Antibody mutations against a putative Se/S carrier protein-like domain

The target is a putative Se/S carrier protein-like domain-containing protein from the Terrabacteria group.

Target sequence, whose residues appear below without a chain label: MRAKRPTLVITFPTTTAALSWERQCMERKVPGRLIPVPVTITADCGLAWAMPLAERGRLSEMDGPYSALFEMEL

Starting Fv, with heavy chain (HC) and light chain (LC) each numbered sequentially: VH: QVQLQESGPGLVKPSETLSLTCAVSGHPISRGSSWGWIRQPPGRGLEWIGSIFYTGYAYTNPSLKSRATISVDTSKNQFSLKLNSVTAADTAVYYCARGDLALNAFDYWGQGTLVTVSS VL: DIQLTQSPSFLSASVGDRVTIICRASQGIFSFLAWYQQKPGKAPKLLIYAASSLQSGVPSRFSGSGSGTEFTLTISSLQPEDFATYYCQQGLTPEATFGQGTKVEIK

Here is the predicted structure of the unmutated complex.
């Protein structure tokens, strides 16, 4: 089994917001990917963005909307 | 260096609309930041009113959602607050501020402007 | 809604004292907490973000700790310029919430 890593998980109010976030990240080469929202999180949209927690400084390059931030081991 | 400056009338009559503008210099209103309004009644604590992204998507304090509108004009590098139907309880110093998404905090603030709601 | 409660609301201290201020959140907010200092007639100034990260230009006598629901701001040796009101703020959601403030006055 692979070791879990400190992960920043971002939730969104809509699928459109999640896809816009992914597009921004792809354009700016911000590390991460869309995942199904983890079962431990209640969210309005079933998609979340997962990225290395150590890369949180890259959020200065991003624009919303988003709903909430989570720290977890994934 | 980012600088923010509030402007607008310092006196507003009850039931009227409070209108403020924040002029941003040294940094364009662009991605990576949110632009917020925070108020402080005299001798009281800070209350977040709302924040807006340069795209026009805004978040508003639920207790003020029916009365507060935040807007942005990227061509003028400004963002604004309108608060409808004001009462004496809306008397406060009003601050504009820049939020940084990487900090999840407001790192630059205007000097504040006192708005008094009185007959 | 996330509510933040600071304690104490008021404290009196002398120059050189170690000062500790607590912020409690009504639900877990991980490390998404900021601390601000506000002097009379001035705008708040960001001191600490992400619970423990010191903002550029802030003296090292300021430190933050905590996660989840309880957070602490510590001033290791209080200086005359540190007499001010301190606020915590949650950053878990874009709907920022501030604590009610802690006023630090000279004894």
């Amino acid at each position: 089994m692979r070791a879990k890593r400190p992960t920043l998980v971002i939730t969104f109010p809509t699928t459109t917001a999640a896809l816009s976030w992914e597009r921004q990240c792809m354009e700016r080469k911000v590390p991460g990917r869309l995942i199904p929202v983890p079962v431990t999180i209640t969210a309005d949209c079933g998609l979340a963005w997962a990225m290395p927690l150590a890369e949180r400084g890259r959020l200065s390059e991003m624009d919303g909307p988003y709903s909430a931030l989570f720290e977890m081991e994934l | 260096q980012v600088q923010l400056q509030e402007s607008g009338p310092g006196l507003v009559k009850p039931s009227e609309t409070l209108s403020l503008t924040c002029a941003v210099s040294g940094h364009p209103i662009s991605r990576g930041s949110s632009w917020g309004w925070i108020r402080q009644p005299p001798g009281r604590g800070l209350e977040w009113i709302g924040s807006i992204f340069y795209t026009g998507y805004a978040y508003t304090n639920p207790s003020l959602k029916s009365r507060a509108t935040i807007s942005v004009d990227t061509s003028k590098n400004q963002f604004s607050l309108k608060l409808n139907s004001v009462t004496a309880a809306d008397t406060a110093v009003y601050y504009c501020a820049r939020g940084d998404l990487a900090l999840n905090a407001f790192d630059y603030w205007g000097q504040g402007t006192l708005v008094t709601v009185s007959s | 809604d996330i509510q933040l409660t600071q304690s104490p609301s008021f404290l009196s201290a002398s120059v050189g004292d170690r000062v500790t201020i607590i912020c409690r959140a009504s639900q877990g907010i991980f490390s998404f907490l900021a601390w601000y200092q506000q002097k009379p007639g001035k705008a708040p100034k960001l001191l600490i973000y992400a619970a423990s990260s010191l903002q550029s230009g802030v003296p090292s006598r300021f430190s933050g700790s905590g996660s989840g629901t309880e957070f602490t701001l510590t001033i290791s040796s209080l200086q005359p310029e540190d007499f001010a009101t301190y606020y915590c703020q949650q950053g878990l959601t874009p709907e920022a919430t501030f604590g009610q403030g802690t006023k630090v006055e000279i004894k």

All structures and binding effects described here are computed predictions, and none has been measured.

Mutant 1. HC Y57F removes the hydroxyl from a CDR-H2 tyrosine that packs against target Pro65. Predicted affinity is about unchanged, so the starting design remains the current lead. Phenylalanine makes the same contact, suggesting that the ring is what matters.

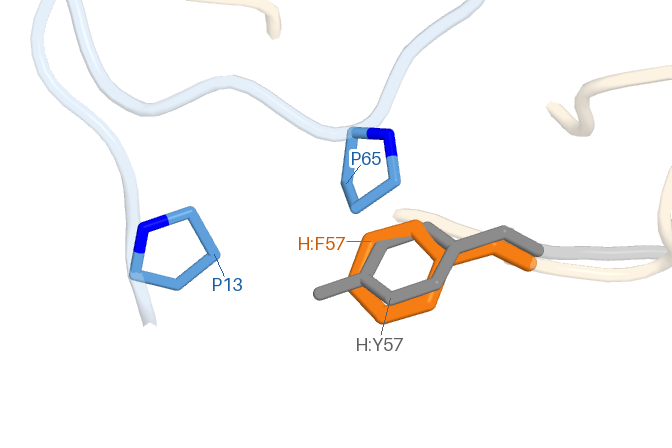
HC Y57F near target Pro13 and Pro65, with the old side chain gray, the new one orange and target residues blue. These views use one predicted model apiece and draw its polar contacts as dashes; only those that persist from model to model count as bonds in the text.

Mutant 2. HC G32L replaces a CDR-H1 glycine whose backbone hydrogen-bonds to that of Met62, and HC Y59H replaces a tyrosine bonded to the Tyr66 backbone. The pair is predicted to impair binding and is dropped. The model finds no reliable binding arrangement, so contacts cannot explain the result, though leucine may crowd the closely approaching backbones.

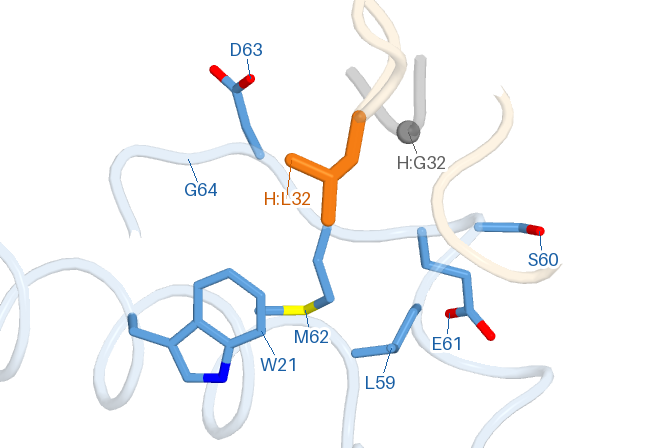
HC G32L laid onto the earlier design's pose, beside target Trp21 and the Leu59 to Gly64 stretch.

Mutant 3. HC Y54S shortens a side chain resting on Asp63, while LC P94A replaces a CDR-L3 proline packed against Tyr66. This mutant is predicted to bind far better and becomes the current lead. HC Ser54 only grazes Asp63, but LC Ala94 forms a backbone hydrogen bond with Ser67. Unlike proline, alanine has a backbone NH, which may let it pair with this target strand. HC Thr55 also settles against Pro65, and HC Tyr57 against Pro13. Neither mutation can be credited separately.

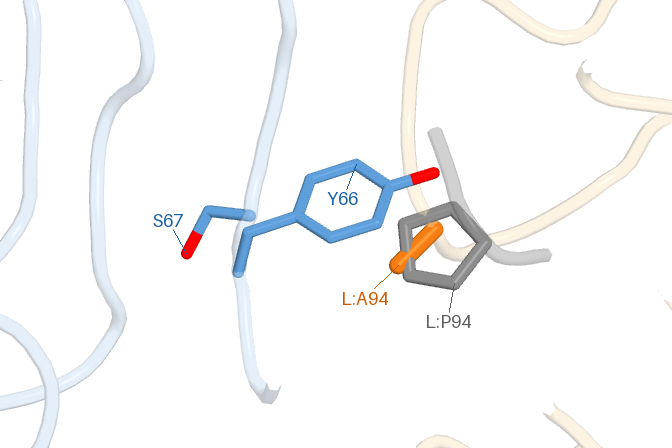
LC P94A beside target Tyr66 and Ser67.

Mutant 4. HC N104I replaces a CDR-H3 asparagine hydrogen-bonded to Arg56 and Tyr66. With it come LC F30L, at a ring lying against Phe70 and Glu71, and LC G91F, at a glycine that brushes Leu69. Predicted affinity is much lower, and the current lead stays. HC Ile104 packs on Leu69, LC Leu30 keeps its neighbors, and LC Phe91 makes little contact. Isoleucine cannot supply the asparagine's hydrogen bonds, which may account for part of the loss.

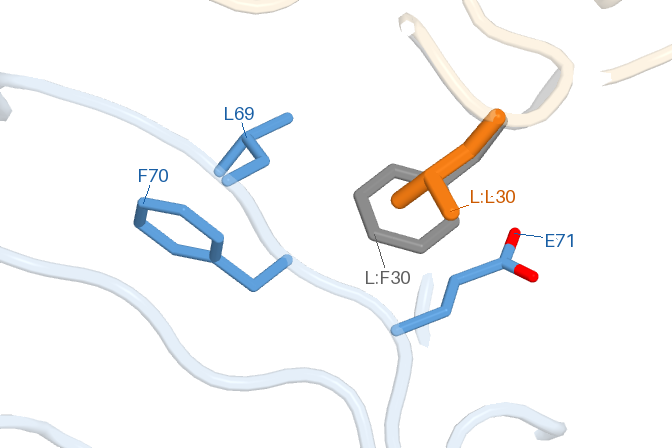
LC F30L beside target Leu69, Phe70 and Glu71.

Mutant 5. HC N104Q lengthens that same partner of Arg56 and Tyr66, while HC A58T and LC A96P alter residues with no consistent target contact. The combination is predicted to improve binding, and all three are carried forward. HC Gln104 gives up Arg56 but keeps the Tyr66 bond and reaches Leu69, and HC Leu101 gains contact with Trp21. Glutamine may offer a useful mix of reach and polarity, although the other mutations, still out of contact, could help by shaping the loops.

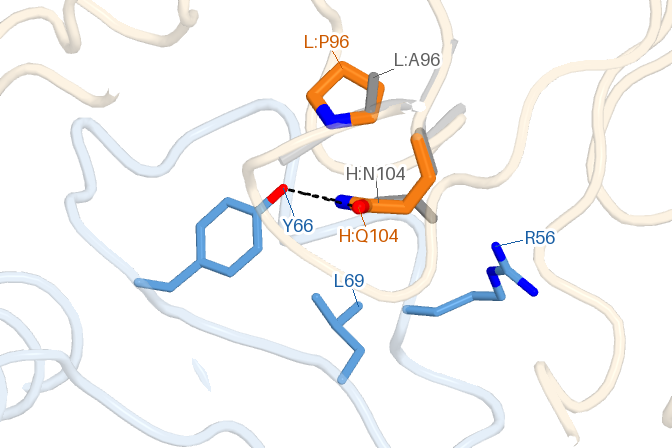
HC N104Q and LC A96P, with target Arg56, Tyr66 and Leu69.

Mutant 6. HC Y57E puts an acid in place of the ring against Pro13 and Pro65, and LC F32P replaces a CDR-L1 ring against Leu69 and Glu71. By the model, this mutant is far less likely to bind, and it is set aside. HC Glu57 retains only Pro65, while LC Pro32 has no lasting target contact. Losing aromatic packing on both chains is a plausible cause.

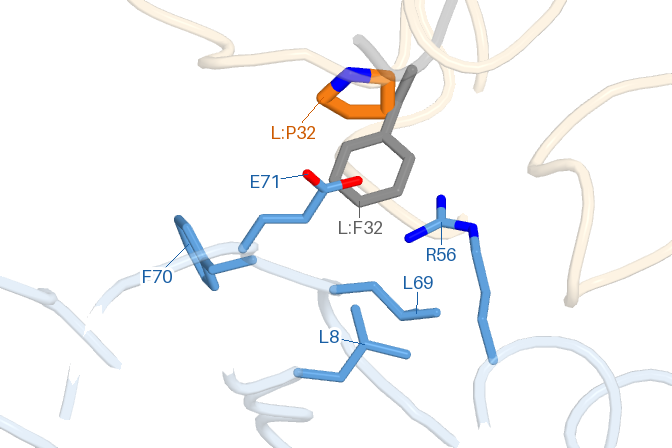
LC F32P with target Leu8, Arg56, Leu69, Phe70 and Glu71.

Mutant 7. HC L101M changes the CDR-H3 leucine nestled among Trp21, Leu59, Met62 and Tyr66. LC T93V changes a threonine that skims Tyr66, Ser67 and Ala68. The mutant is predicted to bind about as well as the current lead, which is kept. HC Met101 trades Met62 for Ile10, and LC Val93 stays peripheral. The hydrophobic pocket seems to accept another flexible, nonpolar side chain of similar size.

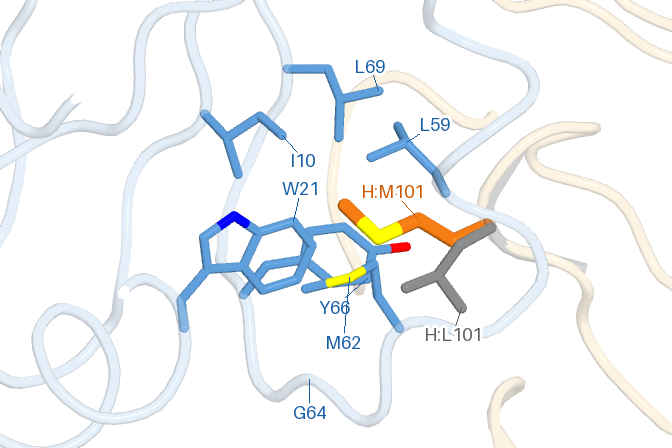
HC L101M among target Ile10, Trp21, Leu59, Met62, Gly64, Tyr66 and Leu69.

Mutant 8. HC F53W enlarges a ring lying along Gly64, Pro65 and Tyr66, HC S54L enlarges the serine near Asp63, and HC L101Y enlarges the pocket leucine. Together they are predicted to impair binding severely, and none is retained. HC Trp53 loses Tyr66, and HC Leu54 adds little contact. HC Tyr101 keeps its pocket neighbors and bonds to the Gly64 backbone, but adjacent HC Asp100 and HC Ala102 lose contacts with Ser60. The combined bulk may keep CDR-H3 from seating properly.

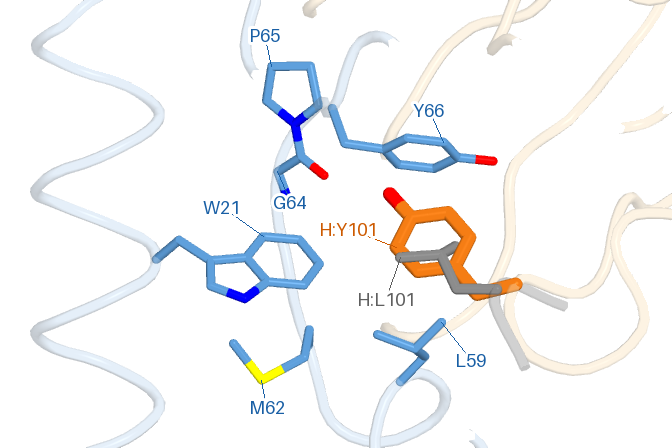
HC L101Y among target Trp21, Leu59, Met62, Gly64, Pro65 and Tyr66.

Mutant 9. LC L92I changes a leucine whose backbone pairs with Leu69, and LC A94E changes the alanine that pairs with Ser67 and packs on Ser67 and Tyr66. Predicted affinity is lower, so the current lead stands. Both backbone bonds survive, but LC Glu94 no longer packs on Tyr66, and HC Tyr59 loses a hydrogen bond to Ser67. A long, charged side chain may fit poorly here, though the isoleucine could share responsibility.

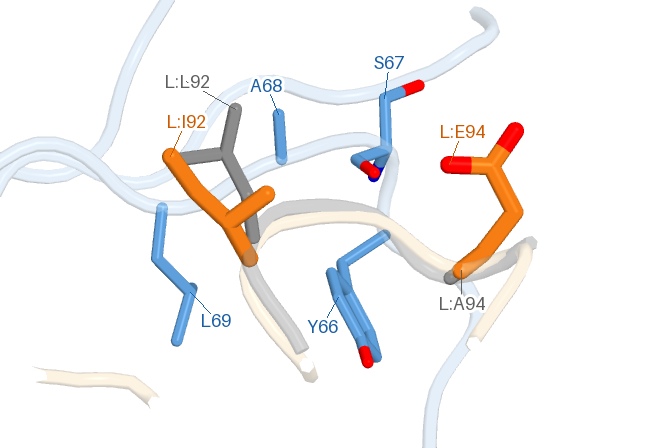
LC A94E and LC L92I along target Tyr66, Ser67, Ala68 and Leu69.

Mutant 10. HC Y59L replaces the tyrosine that packs on Tyr66 and hydrogen-bonds to its backbone and to Ser67. Binding is predicted to stay much the same, and the tyrosine is kept. HC Leu59 loses those bonds and hardly reaches Tyr66. Such bonds may bring little net benefit, since the same polar groups could otherwise bond to water.

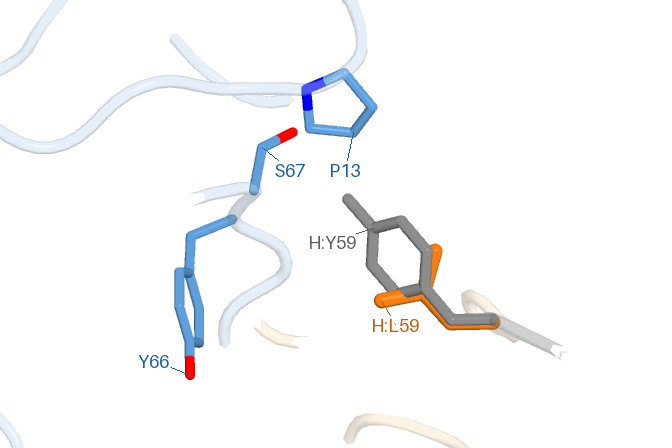
HC Y59L near target Pro13, Tyr66 and Ser67.

Mutant 11. HC T55P replaces the CDR-H2 threonine resting against Pro65. This mutant is predicted to bind worse and is discarded. The new proline loses that contact and only brushes Gly64. HC Ser54 gains a backbone bond to Gly64, while HC Tyr59 loses its Ser67 bond, suggesting that proline's restricted backbone reshapes the loop unfavorably.

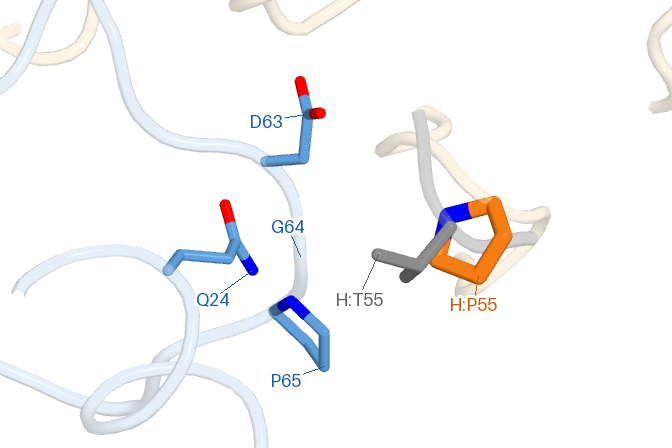
HC T55P near target Gln24, Asp63, Gly64 and Pro65.

Mutant 12. LC F30V shrinks the ring against Phe70 and Glu71, and LC A94L enlarges the alanine against Tyr66 and Ser67. The model rates this mutant much less likely to bind, leaving the current lead in place. No dependable pose emerges to show why. Lost aromatic surface and crowding beside the target strand are both possibilities.

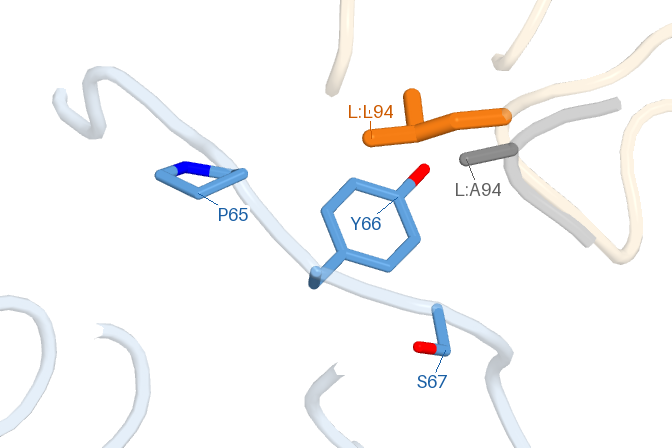
LC A94L beside target Pro65, Tyr66 and Ser67.

Mutant 13. HC L101R introduces a positive charge where leucine meets Trp21, Leu59, Met62 and Tyr66. Predicted affinity is far lower, and leucine is retained. Arginine keeps most of the packing, reaches Asp63 and bonds to the backbones of Met62 and Gly64. These additions probably cannot repay the cost of putting a charge in a hydrophobic pocket.

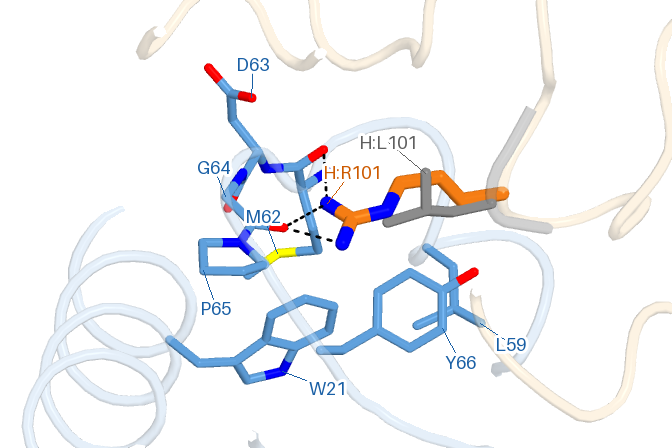
HC L101R among target Trp21, Leu59 and the Met62 to Tyr66 loop.

Mutant 14. LC F32P, now alone, replaces the ring against Leu69 and Glu71. It is predicted to impair binding and is not adopted. Proline still touches both residues, but the pose shifts, and HC Asp100 and HC Tyr59 lose bonds to Ser60 and the Tyr66 backbone, respectively. The phenylalanine may help position the whole Fv. The larger predicted loss in mutant 6 suggests that HC Y57E carries its own cost.

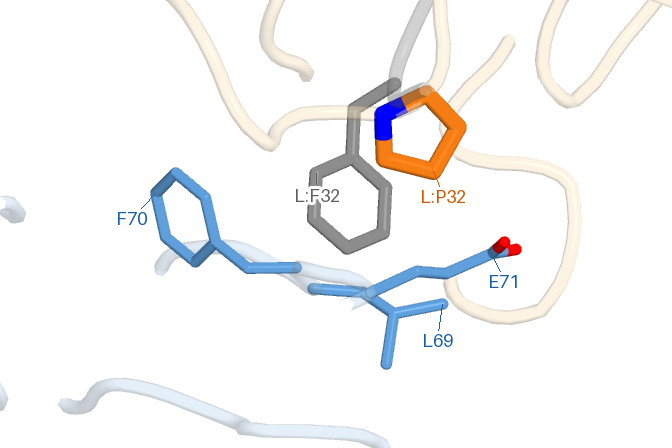
LC F32P with the old binder laid onto the new pose, beside target Leu69, Phe70 and Glu71.

Mutant 15. HC G32S adds a side chain to the glycine whose backbone now bonds to Asp63, and LC F30L again replaces the ring against Phe70 and Glu71. The pair is predicted to bind far worse and is dropped. HC Ser32 keeps the Asp63 bond and adds bonds to the Ser60 and Glu61 backbones, while LC Leu30 loses Glu71. The contacts do not fully explain so large a change, and either the glycine's flexibility or the phenylalanine's surface may be needed.

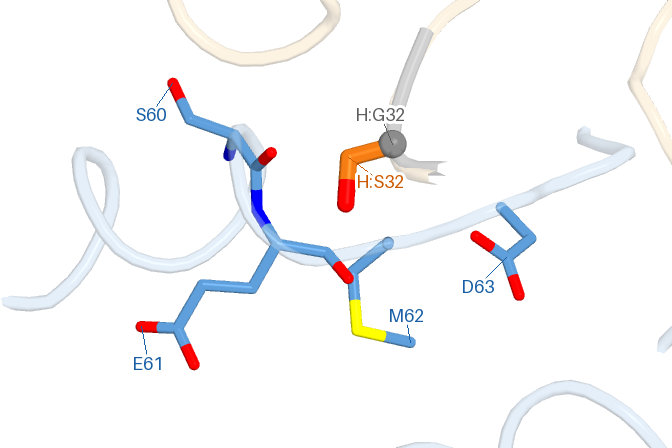
HC G32S beside target Ser60, Glu61, Met62 and Asp63.

Mutant 16. LC L92H replaces the CDR-L3 leucine whose backbone pairs with Leu69. Predicted affinity is higher, making this the current lead. Histidine preserves that pairing, adds a side-chain hydrogen bond to the Leu69 backbone and packs against Phe70. Its polar ring probably suits a strand edge offering both backbone groups and an aromatic neighbor. Elsewhere, HC Arg31 gains a salt bridge to Glu61 and HC Ser54 bonds to Asp63, although HC Asp100 loses its Ser60 bond.

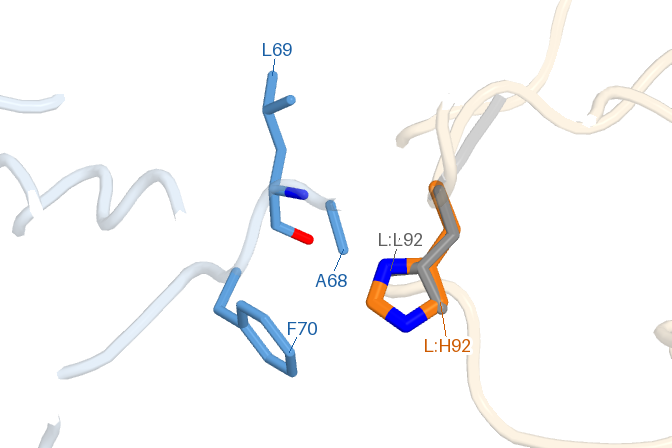
LC L92H beside target Ala68, Leu69 and Phe70.

The best design overall is mutant 16, which carries HC Y54S, A58T and N104Q with LC L92H, P94A and A96P. It is predicted to bind far better than the starting Fv, with a confidently modelled interface.

Final sequence: VH: QVQLQESGPGLVKPSETLSLTCAVSGHPISRGSSWGWIRQPPGRGLEWIGSIFSTGYTYTNPSLKSRATISVDTSKNQFSLKLNSVTAADTAVYYCARGDLALQAFDYWGQGTLVTVSS VL: DIQLTQSPSFLSASVGDRVTIICRASQGIFSFLAWYQQKPGKAPKLLIYAASSLQSGVPSRFSGSGSGTEFTLTISSLQPEDFATYYCQQGHTAEPTFGQGTKVEIK

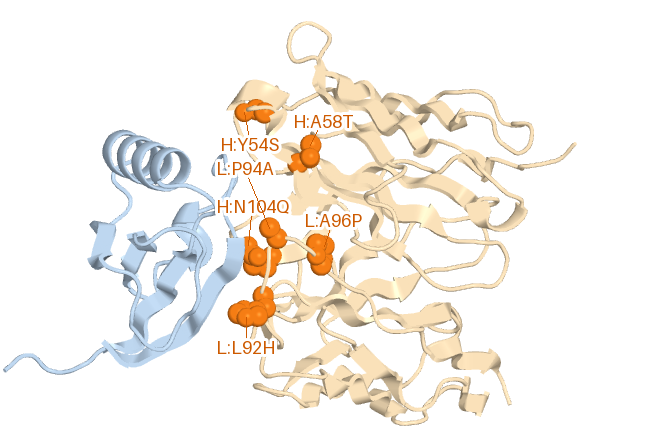
The final complex, with the target pale blue, the binder pale orange and side chains that differ from the start as orange spheres.

For this target, the predictions favor a binder that pairs its backbone with the strand at Ser67 and Leu69, using a small residue such as alanine at LC 94 and histidine at LC 92. They favor a medium-sized nonpolar side chain, leucine or methionine, at HC 101 against Trp21, Leu59 and Tyr66. Aromatic rings suit HC 57 against Pro65 and LC 32 against Leu69 and Glu71. LC Phe30, HC Phe53 and HC Gly32 are best kept, although none was mutated alone.

The acidic loop at Glu61 and Asp63 is met by HC Arg31, HC Arg98 and HC Ser54, while HC Gln104 rests on Leu69. The predictions disfavor positive charge at HC 101 and proline at HC 55 or LC 32, and, less certainly, bulk at HC 101 or LC 94 and an acid at HC 57. Extra hydrogen bonds alone do not ensure higher predicted affinity.